The target is methylated-DNA--protein-cysteine methyltransferase from bacteria, a protein that repairs alkylated DNA. The binding site poses a mixed chemical problem. Greasy and aromatic side chains lie beside exposed backbone, a few basic groups and several acidic ones. A binder must cover the greasy parts, satisfy the polar ones and avoid piling negative charge on negative charge. Structures and binding changes alike are computed by a model that judges predicted interfaces; nothing here is measured.

Target sequence: MPNPKSSIHYCQYDSPLGRLVVGGADGRLGFLHLPKEGRPFEPEPDWIPVPSSFDDTRHELDAYFSGNLKQFTVAYRLIGTDFQMAVWHALAAIPYGALRSYGNIAKTVGRPKGSQAVGMANNANPLPIIVPCHRVIGTDGSLVGFGGGIKAKIWLLEHEGIAPSQVHTPNQMGLPF

Starting binder, a 78-residue helical miniprotein: SEAFEEVLKFLEKAEKFVKRNLRKLSDKELREFIDAVADAAYEFMMEQDLSDSERYSYFYKIFEIKEDMREIVRRKSR

The two are predicted to dock like this:
């Protein structure tokens, strides 16, 4: 008997960053969407709400937001170009409370001149928080390139023990000092 | 709808190419072709003005077609 085509399962999760939507095909975690401008992500009409598919994800998010989890262990499936996949895997290796520059990641994935392309892949990360794109900053300490917005990035970094003042941009106006 | 319809036509042509060349190209060459075609499809869709939900849905459909083509190559080896 042939198997039916895959369906996209999802559930909602109330977080300090607002209502998240987690989901993926056949109940395999593939995305986490943050609210945009205060509005929760809108699932497609043919997506199926199946919260039980994401029990492990919700339990780890609970532990993360309470400060009791520093490394996600939930299984997930990333879908994208080979380059995006390489970047996202390098992001997944960044420890809790640590930072990397876009240049560091570019070198890691074998494209040392590719910082701009890394930034684009970072912004397209389908699993923010779980795949820690918020832990990547500009080489000058600037907080740019996060698909969930600068406020969410600041919140996540502070949650992990990194004060925004420790990463703010050096004066780039060319002032004497 | 027009952008993704073009992607489907592109992927259909790629699948026909894979089927016609199962004996003429190595499994490695066929897999590299499939990966490159899928990457082109993903890149084309990323240039469209899509919501995040639309993007995941289209990406997943491309992924399914890519895996179908890879299975054709895998079955050749059996």
């Amino acid at each position: 008997m042939p198997n039916p085509k895959s369906s996209i399962h999802y559930c909602q999760y109330d977080s300090p960053l607002g209502r998240l939507v987690v989901g993926g095909a056949d109940g395999r975690l593939g995305f986490l969407h943050l609210p945009k401008e205060g509005r929760p992500f809108e699932p497609e009409p043919d997506w199926i709400p199946v919260p039980s598919s994401f029990d492990d994800t919700r339990h780890e998010l609970d532990a993360y937001f309470s400060g009791n989890l520093k490394q996600f262990t939930v299984a997930y499936r990333l879908i994208g170009t080979d380059f995006q996949m390489a970047v996202w895997h390098a992001l997944a290796a960044i420890p809790y409370g640590a930072l990397r520059s876009y240049g560091n990641i570019a070198k890691t994935v074998g494209r040392p001149k590719g910082s701009q392309a890394v930034g684009m892949a970072n912004n397209a990360n389908p699993l923010p928080i779980i795949v820690p794109c918020h832990r990547v900053i500009g080489t000058d300490g600037s907080l740019v390139g996060f698909g969930g917005g600068i406020k969410a990035k600041i919140w996540l970094l502070e949650h992990e023990g990194i004060a925004p003042s420790q990463v703010h941009t050096p004066n780039q106006m060319g002032l004497p000092f | 709808s027009e952008a993704f319809e073009e992607v489907l036509k592109f992927l259909e042509k790629a699948e026909k190419f894979v089927k016609r060349n199962l004996r003429k190209l190595s499994d490695k060459e066929l897999r590299e072709f499939i990966d490159a075609v899928a990457d082109a499809a993903y890149e084309f869709m990323m240039e469209q003005d899509l919501s995040d939900s639309e993007r995941y849905s289209y990406f997943y459909k491309i992924f399914e077609i890519k895996e179908d083509m890879r299975e054709i190559v895998r079955r050749k080896s059996r």

Two binder helices do the work. Helix 2 lies along the target's Ile79 to Gln84, using Asp39, Tyr42 and Met46. Helix 3 brings Asp52, Ser53, Tyr56, Phe59, Tyr60 and Phe63 to a broader surface that includes the target's Ile8, Phe31, Trp47 and Ile79. This starting binder is the first reference, and each design is compared with the reference of its moment.

**Serine in place of Asp39**

This helix 2 substitution brings a large predicted loss of affinity, so the reference stays. Asp39 touches the target's Thr81, and its side chain hydrogen-bonds to the backbone of Asp82, despite the like charge nearby. With serine the model finds no dependable placement. Serine is shorter and uncharged, so it probably cannot replace that hydrogen bond.

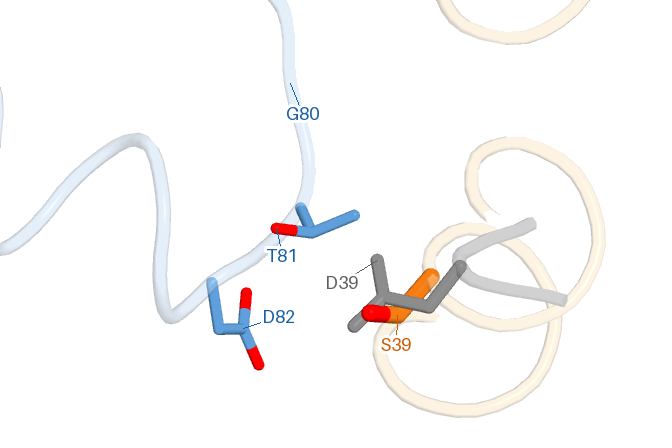
Serine (orange) in place of the binder's Asp39 (gray), with the target's Gly80, Thr81 and Asp82 in blue. Only one of the repeated predictions is pictured each time, with dashes for its possible hydrogen bonds; the discussion ignores those that don't recur across predictions.

**Threonine in place of Tyr42**

Predicted affinity decreases sharply, and the reference is kept. Tyr42, also on helix 2, spreads its ring over the target's Ile79, Gly80 and Thr81. The threonine design has no trustworthy modelled interface to compare. The likely reason is size: threonine has no ring and covers much less surface.

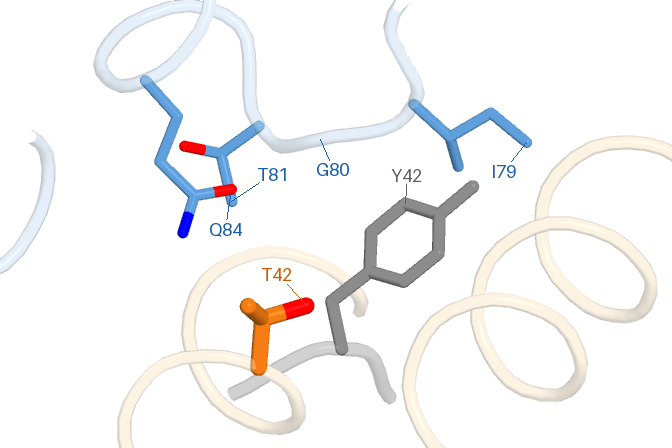
Threonine in place of the binder's Tyr42, near the target's Ile79, Gly80, Thr81 and Gln84.

**Valine in place of Ser53**

The design is far inferior by the score, and the reference is unchanged. Ser53 sits near the start of helix 3, against the target's Phe41, Glu44 and Trp47, with a hydrogen bond to Glu44. The valine version gives no reliable interface. Valine cannot form hydrogen bonds through its side chain, which may be the cost here.

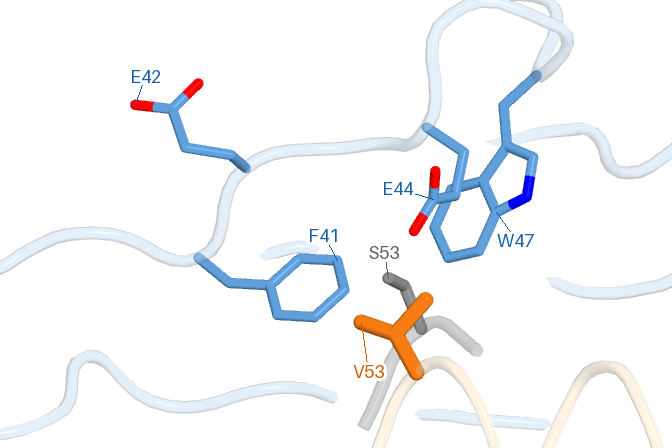
Valine in place of the binder's Ser53, near the target's Phe41, Glu42, Glu44 and Trp47.

**Histidine in place of Tyr60**

Predicted affinity is lower, though the drop is not among the largest, and the reference stands. Tyr60, on helix 3, rests against the target's Ser6, Ala25 and Ile79. Histidine keeps only the contact with Ala25. Its smaller, more polar ring plausibly covers this patch less well.

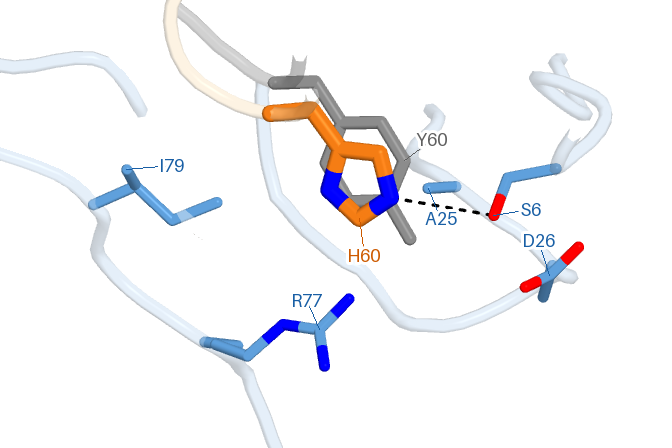
Histidine in place of the binder's Tyr60, near the target's Ser6, Ala25, Asp26, Arg77 and Ile79.

**Aspartate in place of Glu64**

A large predicted loss follows, and the reference is retained. Glu64, further along helix 3, only grazes the target's Lys5 and Ser6. No confident placement emerges with aspartate. The charge is the same but the side chain is shorter, so reach may matter; contacts this light cannot account for so large a drop.

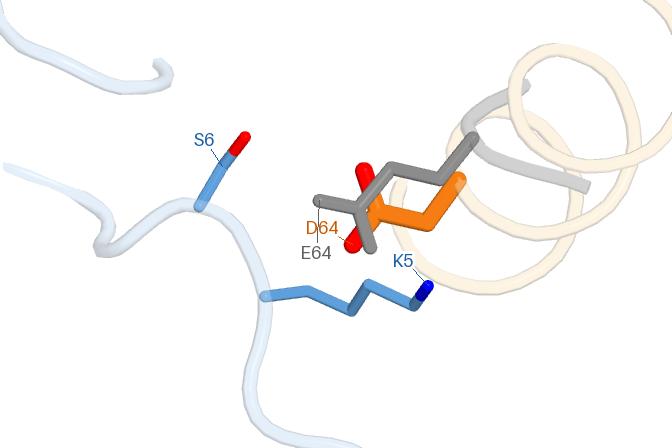
Aspartate in place of the binder's Glu64, near the target's Lys5 and Ser6.

**Asparagine in place of Ser51**

By the score this design is much inferior to the reference, which remains in place. Ser51 lies in the loop before helix 3 and has just a marginal contact with the target's Glu44. The asparagine design lacks a settled pose, and the contacts do not explain the size of the loss.

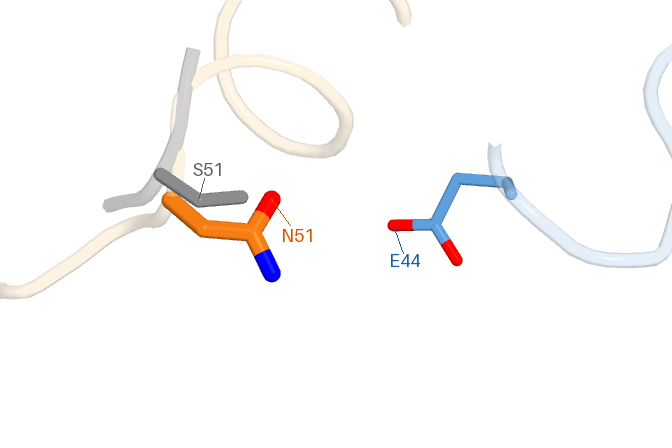
Asparagine in place of the binder's Ser51, near the target's Glu44.

**Lysine in place of Ser53**

Predicted affinity falls steeply, leaving the reference as it was. Lysine might look attractive beside the target's Glu44, since opposite charges attract. Yet the model reaches no confident interface. Lysine is much longer than serine, and its bulk is a likely problem where Ser53 sits close to Phe41, Glu44 and Trp47.

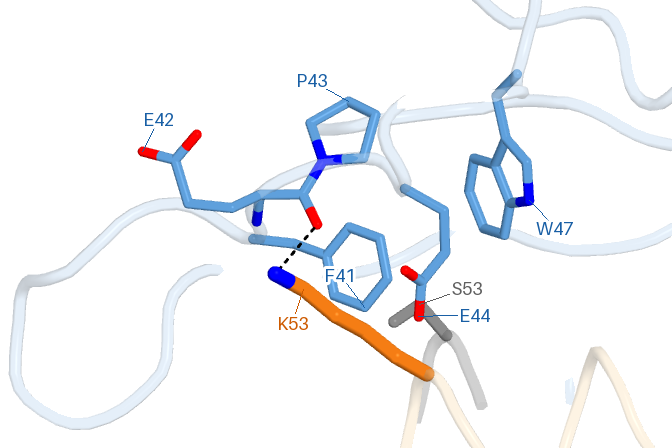
Lysine in place of the binder's Ser53, near the target's Phe41, Glu42, Pro43, Glu44 and Trp47.

**Glutamate in place of Asp52**

The substitution gives a predicted loss, a plain rather than a large one, and is not carried forward. Asp52, at the start of helix 3, forms a salt bridge with the target's Lys36 and touches His33 and Phe41. Glutamate keeps the charge but is longer, and its pose is uncertain. The shorter acid seems to fit better here.

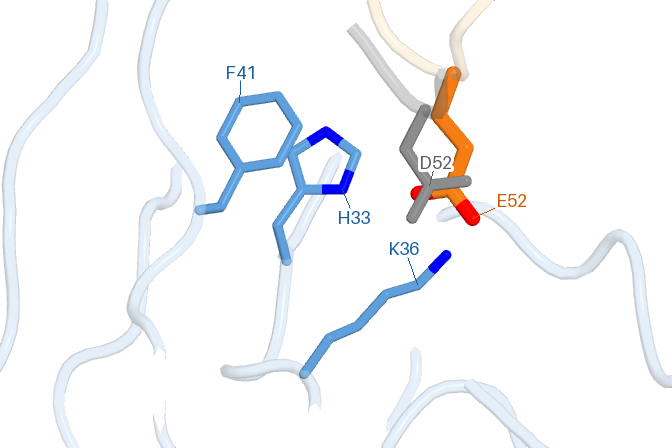
Glutamate in place of the binder's Asp52, near the target's His33, Lys36 and Phe41.

**Histidine in place of Tyr42**

Predicted affinity is far lower, and the reference holds. Unlike threonine, histidine does bring an aromatic ring to the target's Ile79, Gly80 and Thr81. Still, no dependable interface results. Having a ring is evidently not enough in the model; tyrosine's larger one may be needed to cover this stretch.

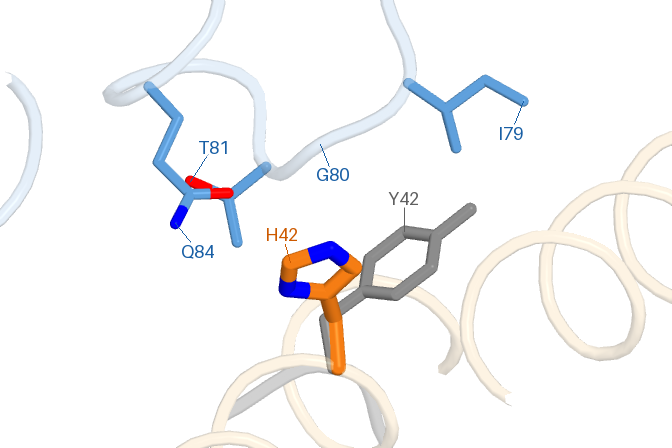
Histidine in place of the binder's Tyr42, near the target's Ile79, Gly80, Thr81 and Gln84.

**Valine in place of Ser51**

This loop substitution is inferior by the score, less severely than asparagine was, and the reference stays. Valine has the same marginal contact with the target's Glu44 that serine has. Nothing in the contacts explains the predicted loss.

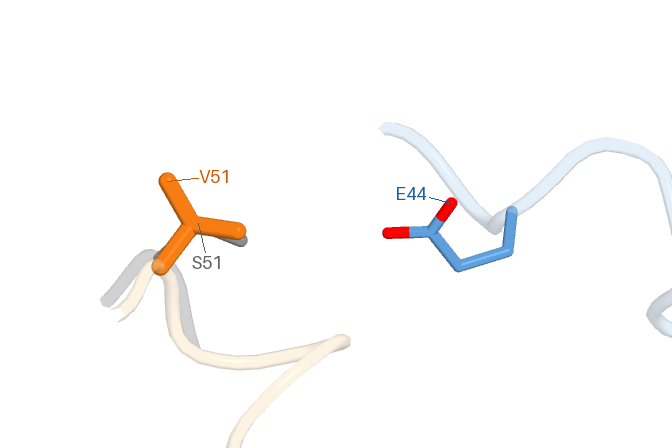
Valine in place of the binder's Ser51, near the target's Glu44.

**Leucine in place of Phe59**

Predicted affinity increases, and this design becomes the new reference. Phe59, on helix 3, covers the target's Ile79 and Gly80, whereas leucine only brushes Ile79. Elsewhere, the binder's Glu43 now rests against Thr81. Leucine is still greasy but has no ring, so less bulk may suit this spot. The contacts alone do not settle why it gains.

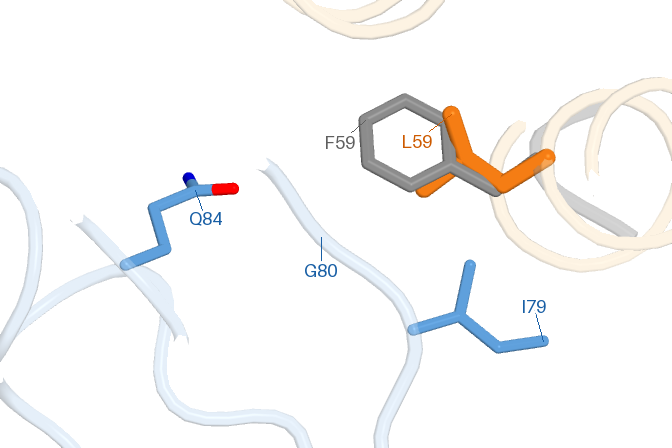
Leucine in place of the binder's Phe59, near the target's Ile79, Gly80 and Gln84.

**Alanine in place of Glu64**

The predicted loss is large, and the leucine-59 design remains the reference. In that design Glu64 hydrogen-bonds to the target's Ser6. Alanine has no polar group to do this, which probably contributes to the loss, and the model offers no reliable pose.

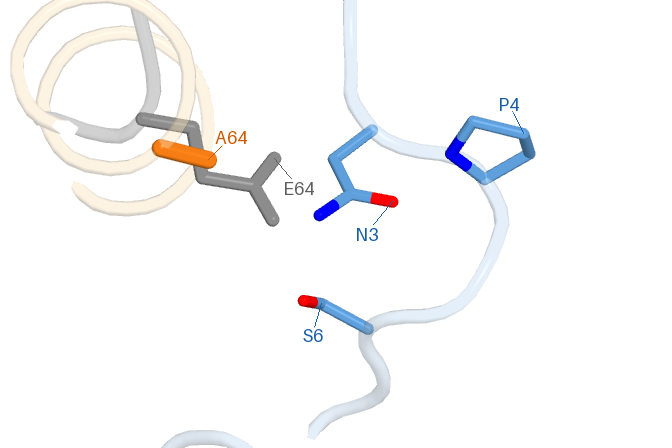
Alanine in place of the binder's Glu64, near the target's Asn3, Pro4 and Ser6.

**Glutamine in place of Tyr60**

This design scores far below the reference, which does not change. Tyr60 now hydrogen-bonds to the target's Ser6 as well as lying against Ser6, Ala25 and Ile79. Glutamine can form hydrogen bonds but has no aromatic ring, and its placement is unresolved. As with histidine, losing tyrosine's broad ring is the likely cost.

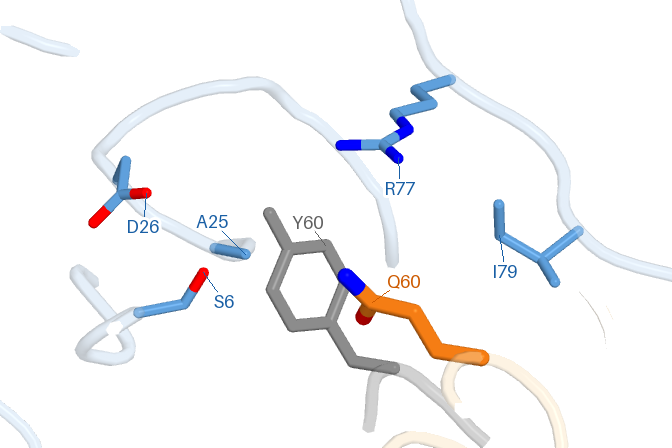
Glutamine in place of the binder's Tyr60, near the target's Ser6, Ala25, Asp26, Arg77 and Ile79.

**Isoleucine in place of Glu43**

A steep drop in predicted affinity rules this design out as a new reference. Glu43, on helix 2, lies against the target's Thr81. Isoleucine is greasy and uncharged, and its modelled interface is not dependable. A polar side chain may suit Thr81 better, though a single contact is thin evidence.

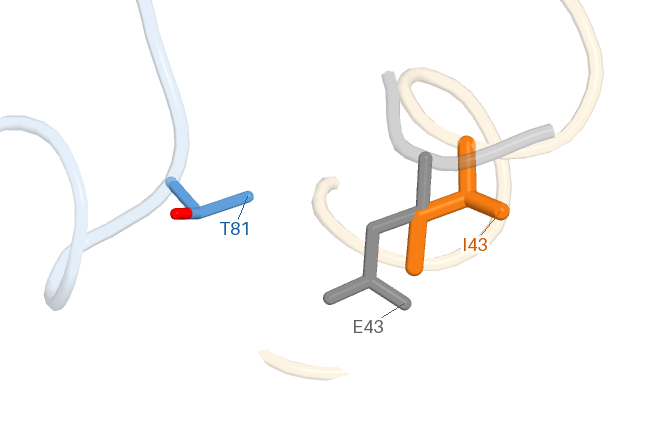
Isoleucine in place of the binder's Glu43, near the target's Thr81.

**Asparagine in place of Ser53**

Once more predicted affinity is much lower, and the reference is kept. Here the interface can be read: asparagine still touches the target's Phe41, Glu44 and Trp47, and its side chain hydrogen-bonds to the backbone of Glu42 instead of to Glu44. The binder's Ser57, however, loses its hydrogen bond to Trp47. Asparagine's extra size may disturb the neighbors, but these changes look small for so large a loss.

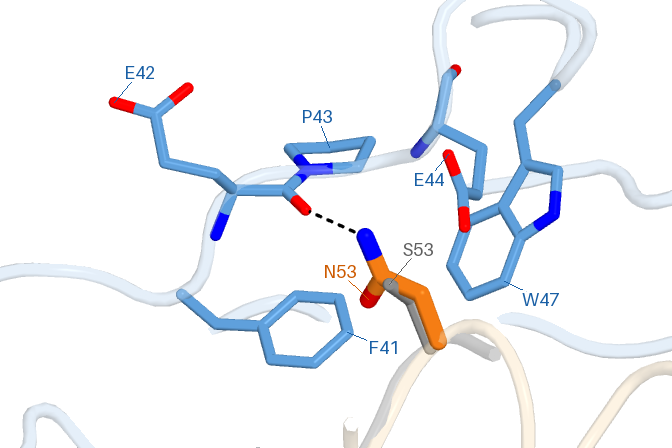
Asparagine in place of the binder's Ser53, near the target's Phe41, Glu42, Pro43, Glu44 and Trp47.

**Glutamine in place of Glu64**

Predicted affinity rises by a large margin, and this design is the new reference. Glutamine gives up the hydrogen bond to the target's Ser6 and only skims Lys5. The binder's Asp52 and Ser53 also lose contact with Phe41, and Ser53 its hydrogen bond to Glu44. In return, Tyr56 reaches Gly30, while Tyr60 touches and hydrogen-bonds to Asp26. Glutamine is about as long as glutamate but neutral. Removing a negative charge not far from Asp26 may help, though that is only an inference.

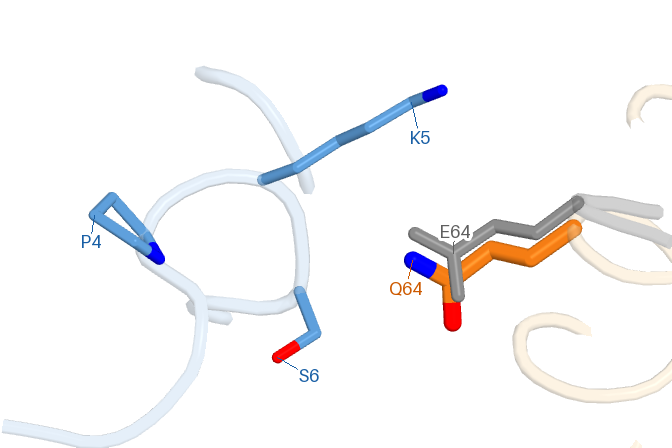
Glutamine in place of the binder's Glu64, near the target's Pro4, Lys5 and Ser6.

**What this target wants**

The best design overall carries leucine at 59 and glutamine at 64, and its predicted affinity is far higher than the starting binder's.

Final binder: SEAFEEVLKFLEKAEKFVKRNLRKLSDKELREFIDAVADAAYEFMMEQDLSDSERYSYLYKIFQIKEDMREIVRRKSR

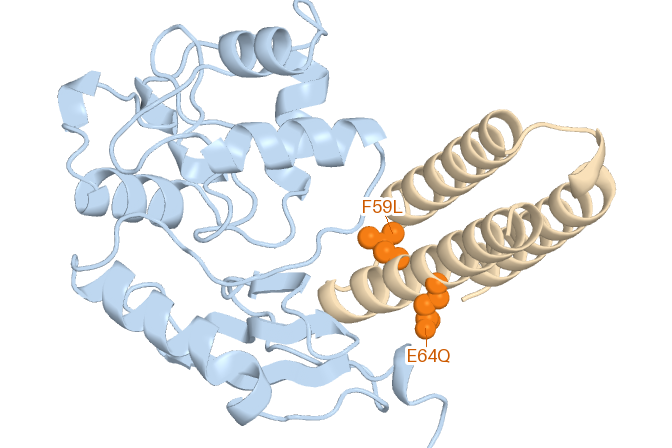
The whole final complex, with the target in pale blue, the binder in pale orange and the side chains that differ from the start as orange spheres.

The predictions favor keeping broad tyrosine rings at 42 and 60. Tyr42 covers the target's Ile79, Gly80 and Thr81; Tyr60 covers Ile8, Ala25, Asp26 and Ile79 in the final design. Histidine fails at both positions, as do threonine at 42 and glutamine at 60. Tyr56 and Phe63 also make greasy contacts but were never varied.

Position 53 wants a small, polar serine: valine, lysine and asparagine all bring large predicted losses. Acids suit two places. Asp39 can hydrogen-bond to the backbone of Asp82, and Asp52 can pair with Lys36, where even the longer glutamate is inferior. Glu43 should not become isoleucine.

Position 59 favors leucine over phenylalanine. Position 64 favors a long, neutral, polar side chain, with glutamine ahead of glutamate, and aspartate and alanine well behind; glutamine was tried only alongside leucine 59. Serine is best left at 51, for reasons the contacts do not show.

Above all, avoid trimming the tyrosines, enlarging Ser53, or judging a substitution only by the contacts it makes itself: in both predicted gains, the altered side chain touches the target less than before.